Q: The surface this nanobody covers is a helical stretch and its neighbouring loops on 8-oxo-dGTP diphosphatase from Marinicella.

The target sequence: MSRQIELNQPQQIVVLVLENSQGDILLTQRQAGKHLEGYWEFPGGKVEAPESLLEALERESLEEINYQPINPTLLIKLTHSYPNKTVQLHVYHCLAHNPQVHANEKQAMIWHHKSKLSSVKLPAANLKIINLLNK

The starting nanobody, numbered sequentially rather than by an antibody scheme: QVQLVESGGGLVQAGGSLRLSCAASGSTFNLQHRGWYRQAPGKQREVVATSLGGGNPLYADSVKGRFTISRDNDKNTVDLQMNNLKPEDTADYYCRAFEYGKGGKIKFYWGQGTQVTVSS

The predicted pose of the binder on its target:
């Protein structure tokens, strides 16, 4: 009768690249299990219907780091295929003067200069983002 | 229940001023972040100004220096003083607040909106 529309639709993810006036990018430490322990990541998460992409970005930023994104701009849209799913990342860039952040989930946080992000343990899915920030 | 009610919208000539007010009522004990958003016809809703407890307010670049958000926790109000209005400020303006629930999840509350029209 009715088809399942959006079956096989990629999982929508928003990612915040928060850059301060010194060129540092905010990273948070993954609280995941063994495989990714010690890895860093950009704040972000799944889009939850019925929110828009920007509403999801705001919610994830507020929940994780108590930060309201101001004037976010789309940096890149990435599609990653994993064995069981396809993920579409919507990566937003915010350049902010002296942003005030707080670790609302007790996660570690660092500010790390964008030109040195290659020295940080990041999941492979994030490496394309690093390349764009430095070009 | 939390309810947000905006007031103060209307028609104003370019260069003029308006003051929007947002009153919160109900179970407001845990409300924190309060801000103003706007949506022009055919455009996505955007943040205008936010008032976080303990810190300086944040403003969109397009309104910085012209708009001032102010917060009165005793009255449960958040106001937006809008000076030197421009036609591009024409939009529906929405108040929003949120609270952290169990597990750090956010619950948002929106007002019904108030229309601001800036004529040239």
């Amino acid at each position: 009768m009715s088809r399942q529309i959006e079956l096989n639709q990629p999982q929508q993810i928003v990612v915040l690249v928060l850059e301060n006036s010194q060129g540092d990018i905010l990273l948070t430490q993954r609280q995941a299990g063994k495989h990714l322990e010690g890895y860093w990541e950009f704040p972000g998460g799944k889009v939850e219907a019925p929110e828009s992409l920007l509403e999801a970005l705001e919610r994830e930023s507020l929940e994780e780091i108590n930060y309201q994104p101001i004037n976010p701009t789309l940096l890149i849209k990435l599609t990653h295929s994993y064995p069981n799913k396809t993920v579409q990342l919507h990566v937003y860039h915010c350049l902010a003067h002296n942003p005030q952040v707080h670790a609302n989930e007790k996660q570690a946080m660092i500010w790390h200069h964008k030109s040195k992000l290659s020295s940080v343990k990041l999941p492979a899915a994030n490496l394309k983002i690093i390349n764009l920030l430095n070009k | 229940q939390v309810q947000l009610v905006e007031s103060g919208g209307g028609l104003v000539q370019a260069g003029g001023s308006l003051r929007l007010s947002c009153a919160a009522s109900g179970s407001t004990f845990n409300l924190q972040h309060r801000g103003w958003y706007r949506q022009a016809p055919g455009k996505q809703r955007e943040v205008v100004a936010t008032s976080l407890g303990g810190g300086n307010p944040l403003y969109a670049d397009s309104v910085k220096g012209r708009f001032t958000i102010s917060r009165d926790n005793d009255k449960n109000t958040v106001d937006l003083q809008m000076n030197n209005l421009k036609p591009e400020d024409t939009a529906d303006y929405y108040c929003r607040a949120f609270e952290y629930g169990k597990g750090g999840k956010i619950k948002f509350y929106w007002g019904q909106g108030t229309q601001v029209t800036v004529s040239s």

What is that surface like?

A: The target's helix carries Glu58, Arg59, Leu62 and Glu63, a hydrophobic spot among charges, and its loops add Asn66, Gln68, Ile70 and Asn104. All structures and binding changes here are computed, with no measurement to confirm them.

Q: The nanobody's Leu52 in CDR2 grazes target Asn66, and its Gly104 in CDR3 grazes target Glu63. Verdict on L52F with G104T?

A: Predicted detrimental. No reliable pose emerges, and such faint original contacts don't explain why.

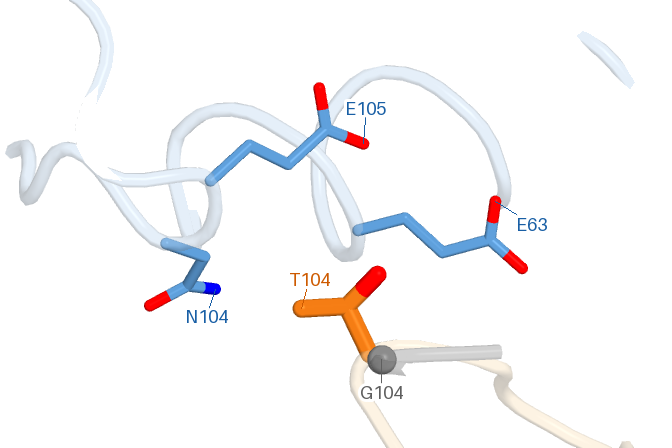
G104T near target Glu63, Asn104 and Glu105, with the old side chain gray, the new one orange and target residues blue. Each close-up shows one of several predicted models, with close polar atoms joined by dashes; only those that persist from model to model count as bonds in the text.

Q: Binder Leu58 rests on target Ile70. In CDR3, Tyr100 hydrogen-bonds to the target's Asn66, Asn104 and Leu62 backbone, and Phe108 lies against target Arg59 and Leu62. Do L58H, Y100I and F108M together affect binding?

A: Yes, they are predicted to weaken it, leaving the placement uncertain. Isoleucine cannot make tyrosine's side-chain hydrogen bonds, which may contribute.

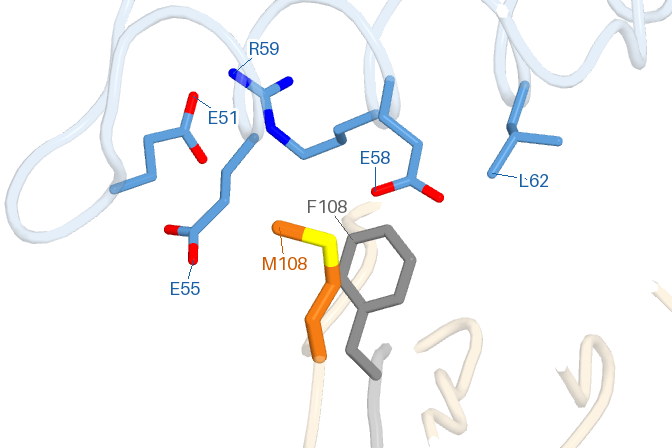
F108M near target Glu55, Arg59 and Leu62.

Q: CDR3's Phe98 and Ile106 both touch target Leu62, and Ile106 also meets target Glu63. Is the F98E, I106L variant a poorer binder than the running best?

A: Yes, poorer in the prediction, with no dependable pose. A carboxylate probably sits badly against leucine on an acidic helix.

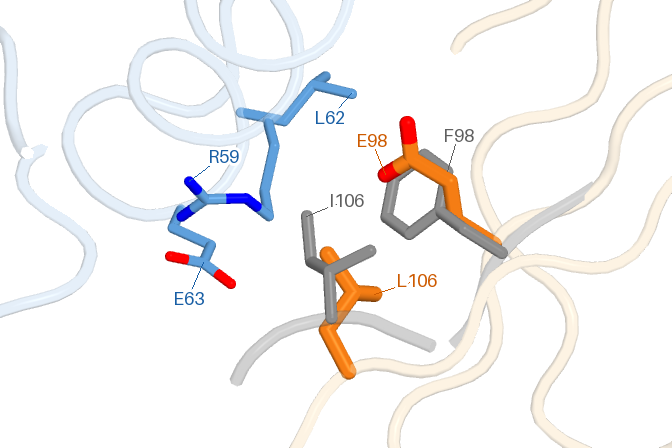
I106L and F98E overlaid on the earlier pose, by target Arg59, Leu62 and Glu63.

Q: CDR1's His33 brushes target Gln68, CDR2's Gly54 has no lasting contact, and Leu58 meets target Ile70. Are H33I, G54S and L58Q tolerated?

A: No, affinity is predicted to fall. The complex is poorly defined, and the contacts single out no cause.

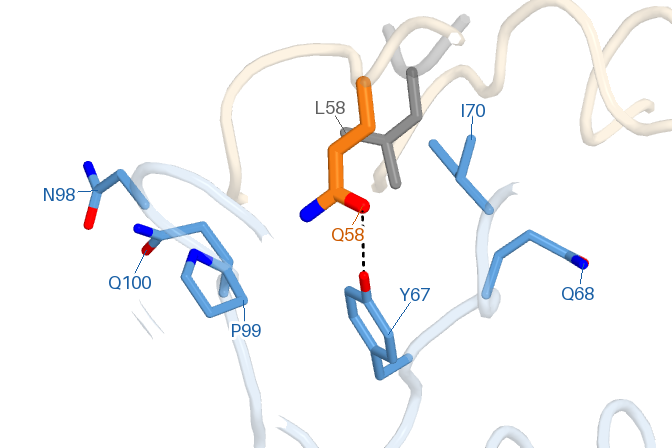
L58Q near target Tyr67, Gln68 and Ile70.

Q: Verdict on G104L with F108I, replacing the glycine by target Glu63 and the ring against target Arg59 and Leu62?

A: Detrimental, as modelled, with no clear docking. Either aliphatic side chain might fit awkwardly.

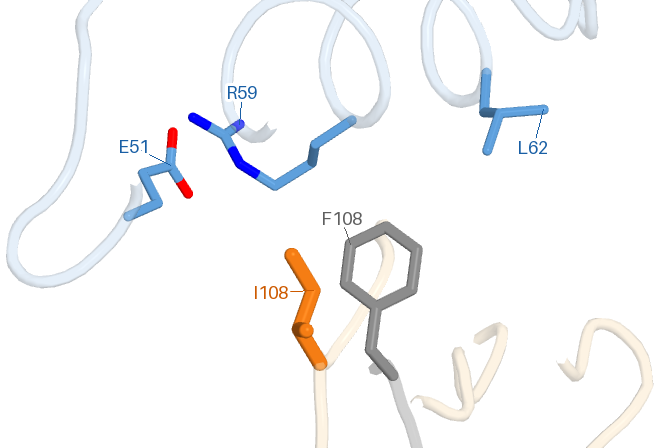
F108I near target Glu51, Arg59 and Leu62.

Q: Do L52V and L58H, replacing CDR2 leucines by target Asn66 and Ile70, do anything to binding?

A: Yes, computed binding weakens and the pose is unresolved. The modest original contacts offer little explanation.

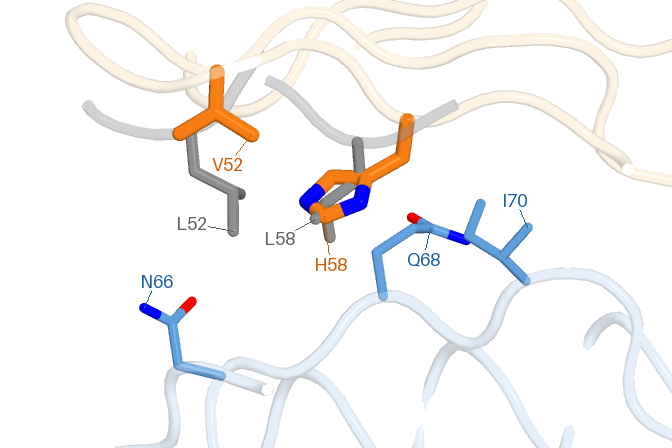
L58H and L52V near target Asn66, Gln68 and Ile70.

Q: CDR3's Arg96 forms a salt bridge with target Glu58 and hydrogen-bonds to target Gln68, while Ile106 lies on the helix. Is the R96F, I106V variant a poorer binder?

A: Yes, predicted poorer, without a settled pose. Phenylalanine cannot pair with glutamate, and the shorter valine may cover less of the helix.

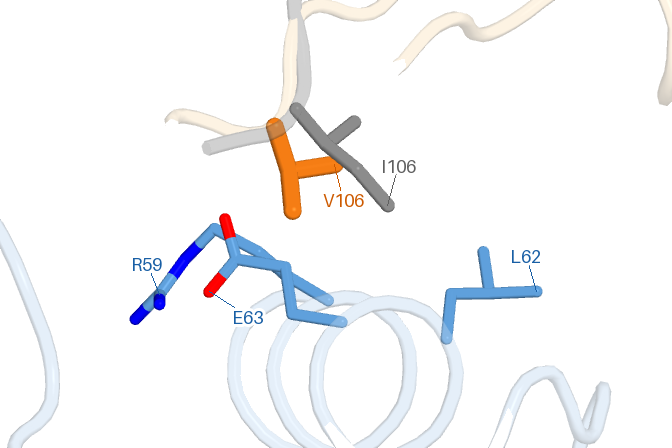
I106V overlaid on the earlier pose, by target Arg59, Leu62 and Glu63.

Q: Are H33Q and Y100M tolerated, given His33's faint touch on target Gln68 and Tyr100's hydrogen bonds to the helix and loops?

A: No, predicted affinity drops and no convincing complex forms. Methionine's lack of a hydrogen-bond donor could be part of it.

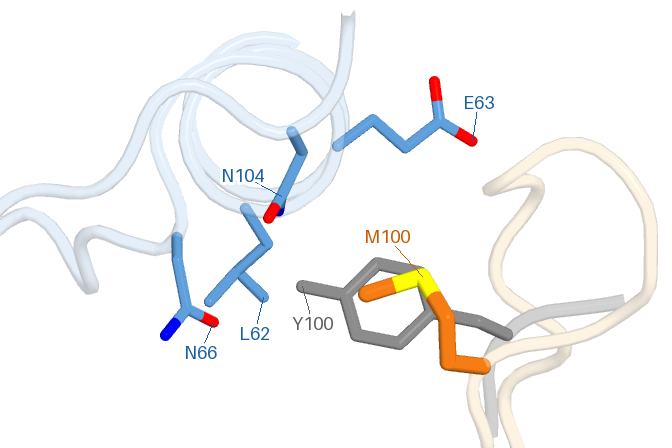
Y100M near target Leu62, Asn66 and Asn104.

Q: Verdict on L52P, at the leucine grazing target Asn66, with F108Y, at the ring on target Arg59 and Leu62?

A: Probably detrimental, though this prediction is less sure. The pose is uncertain; proline might distort CDR2, or the added hydroxyl might fit poorly.

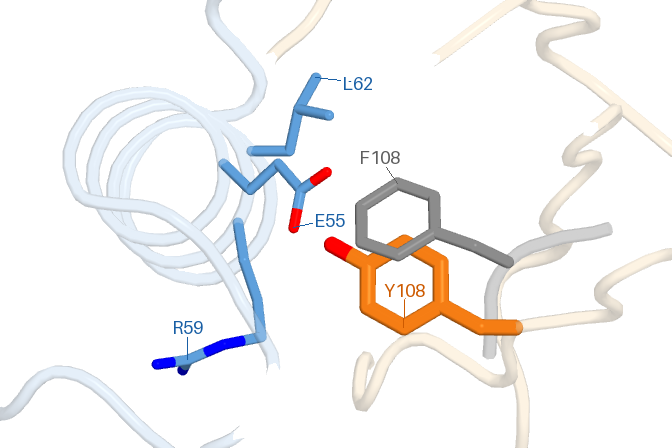
F108Y near target Glu55, Arg59 and Leu62.

Q: Binder Tyr59 and Gly104 only skim target Ile70 and Glu63, respectively. Do Y59W and G104L change binding?

A: Yes, they weaken it in the model, with no trustworthy placement. Both G104L variants fare badly, so leucine may not suit this polar edge.

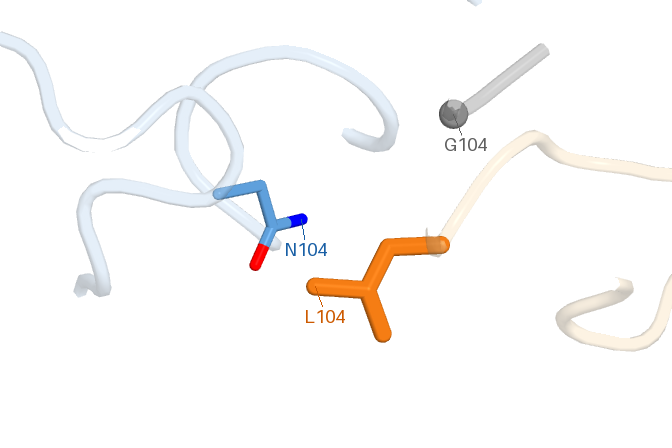
G104L near target Asn104.

Q: R96S and Y100L replace the partners of target Glu58 and Asn66. Is this variant a poorer binder?

A: Yes, it is expected to be poorer, and its pose is unclear. Losing a salt bridge and hydrogen bonds together is a plausible cause.

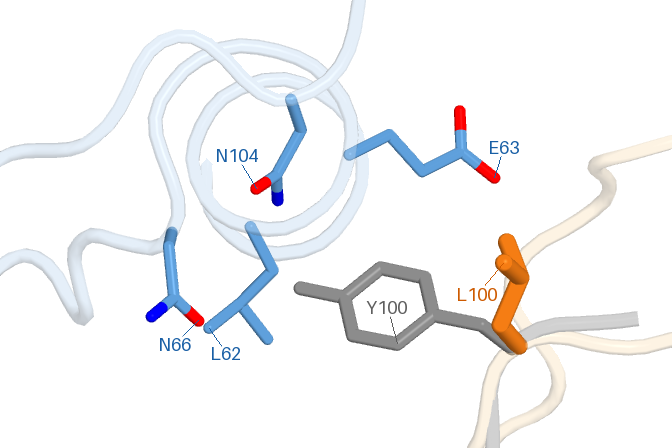
Y100L overlaid on the earlier pose, by target Leu62, Asn66 and Asn104.

Q: Are G104Y and F108L tolerated, at the glycine skimming target Glu63 and the ring covering target Arg59 and Leu62?

A: Yes, and predicted affinity improves greatly, making this the running best. Binder Tyr104 lies against target Asn104 and hydrogen-bonds to its backbone, while Leu108 makes no lasting contact. Binder Lys105 gains a salt bridge to target Glu63, and Tyr100 now presses on target Leu62. The new ring plausibly anchors CDR3, though the smaller Leu108 may also let the loop settle.

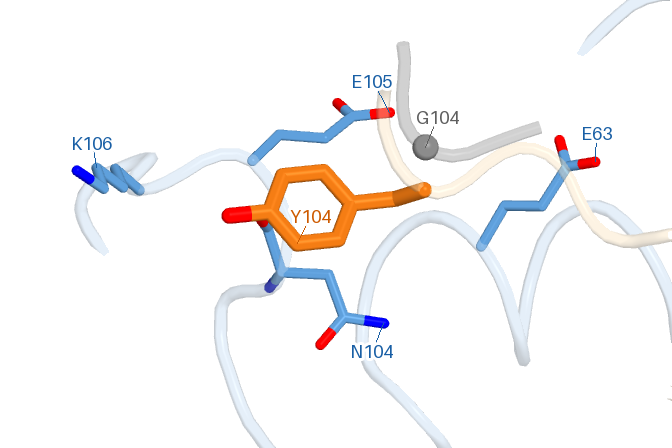
G104Y near target Glu63, Asn104 and Glu105.

Q: On that design, Tyr100 keeps its hydrogen bonds, and Ile106 spans target Arg59, Leu62 and Glu63. Verdict on Y100R with I106V?

A: Strongly detrimental by prediction, with no credible pose. Both residues flank target Leu62, so changing them together may loosen the grip there.

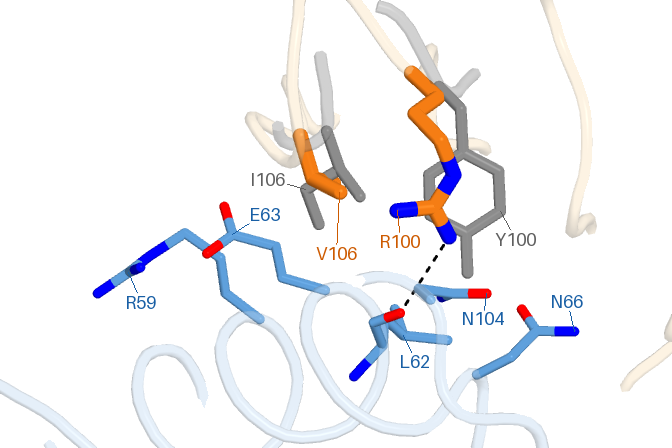
Y100R and I106V near target Arg59, Leu62, Glu63 and Asn66.

Q: Binder Leu58 now rests on target Gln68, Tyr100 on target Leu62, and Gly101 has no stable contact. Do L58Q, Y100R and G101S alter binding?

A: Not really, they are predicted neutral, and the running best stays. Arg100 only skims the target, Ser101 stays clear, and hydrogen bonds to target Asn71 and a salt bridge to target Glu55 disappear. Perhaps in compensation, binder Gln58 meets target Tyr67 and hydrogen-bonds to the Gln68 backbone, while binder His33 reaches target Leu62. Tyr100 thus seems replaceable in some settings, casting suspicion on I106V in the previous variant.

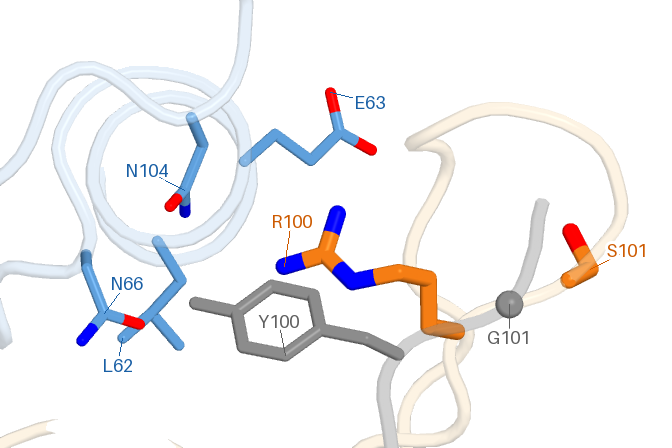
Y100R and G101S near target Leu62, Glu63, Asn66 and Asn104.

Q: Y100L, Y104I and I106S replace CDR3 residues holding target Leu62, Glu63 and Asn104. Is this variant a poorer binder than the running best?

A: Yes, far poorer as computed, with no definite placement. It removes hydrogen-bonding rings and hydrophobic bulk at once, probably too much to absorb.

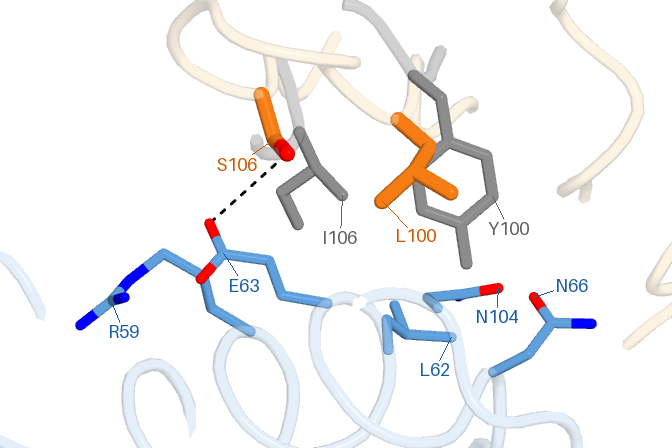
Y100L and I106S near target Arg59, Leu62, Asn66 and Asn104.

Q: Binder Leu58 touches target Gln68, and Lys105 pairs with target Glu63 near the like-charged target Arg59. Are L58Q and K105R tolerated?

A: Yes, and predicted affinity improves, so both join the running best. Arg105 bridges target Glu48 as well as Glu63, though still near Arg59. Gln58 only brushes target Ile70 and Gln100, and framework Arg45 loses its salt bridge to target Glu55. Arginine's broad charged head may suit the neighbouring carboxylates, but its effect isn't isolated.

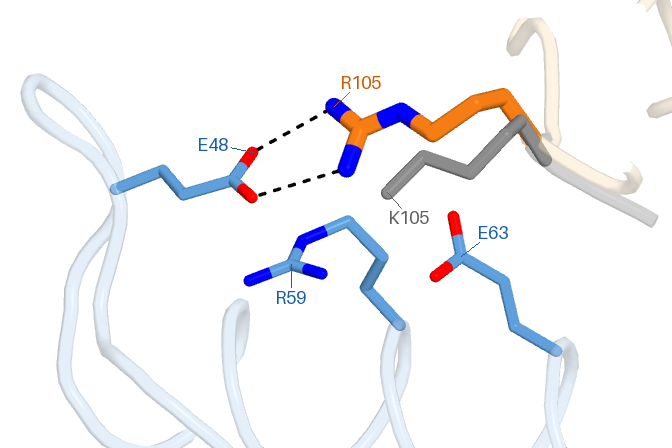
K105R near target Glu48, Arg59 and Glu63.

Q: Binder His33 now grazes target Asn66, and CDR2's Asn56 hydrogen-bonds through its backbone to target Gln100. Verdict on H33V with N56V?

A: Predicted to be strongly detrimental, with no reliable pose. Valine keeps a backbone, so the contacts don't explain this directly; its branching may reshape the loops.

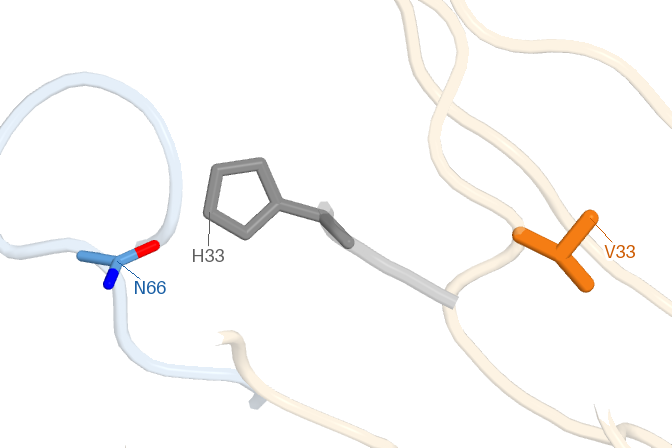
H33V overlaid on the earlier pose, by target Asn66.

Q: Binder Gly55 lightly touches target Gln100, Tyr59 target Ile70, and Tyr104 now only skims target Glu63 and Asn104. Do G55Y, Y59Q and Y104W do anything to binding?

A: Yes, they strengthen modelled binding and are all kept. Tyr55 lies on target Asn66 and Gln100, hydrogen-bonding to Asn66's side chain and backbone. Trp104 covers target Asn104 and Glu105 and hydrogen-bonds to the Asn104 backbone, while Gln59 remains peripheral. Rings with polar groups likely suit these polar loops, though the credit can't be divided.

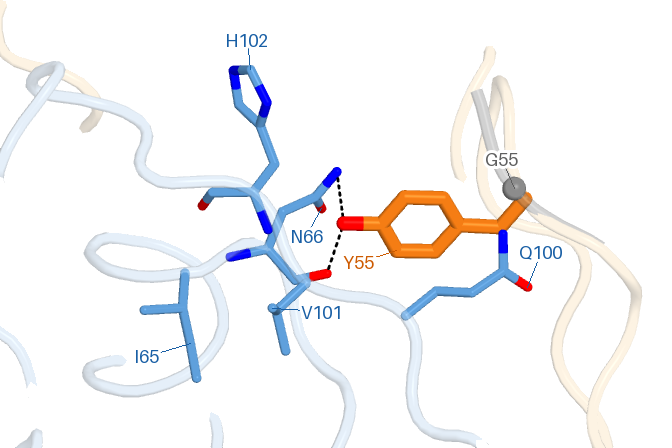
G55Y near target Asn66, Gln100 and His102.

Q: Which design is best overall?

A: This one, carrying G55Y, L58Q, Y59Q, G104W, K105R and F108L. It has a well-defined modelled interface and is predicted to bind far better than the start.

Its sequence: QVQLVESGGGLVQAGGSLRLSCAASGSTFNLQHRGWYRQAPGKQREVVATSLGGYNPQQADSVKGRFTISRDNDKNTVDLQMNNLKPEDTADYYCRAFEYGKGWRIKLYWGQGTQVTVSS

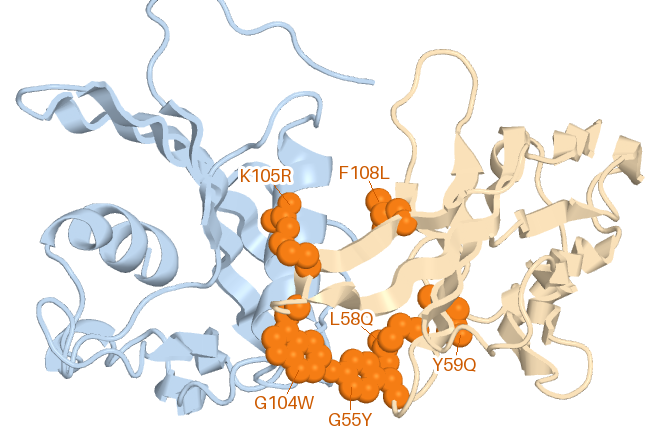
The final complex, with the target pale blue, the binder pale orange and side chains that differ from the start as orange spheres.

Q: What does this target want from a binder?

A: The predictions favor hydrophobic cover for target Leu62 from binder Phe98, Tyr100 and Ile106, with arginines at binder 96 and 105 meeting target Glu58, Glu48 and Glu63. They favor hydrogen-bonding aromatics at binder 55 and 104, facing target Asn66 and Asn104. The framework contributes too, with Tyr37, Val47 and Asp61 engaging target Glu58, Gln68, Ile70 and Asn71.

They disfavor aliphatic residues at binder 100 or 104, a carboxylate at 98, and replacing His33, Leu52, Arg96 or Ile106. Every variant combined substitutions, so these position-by-position preferences remain inferences.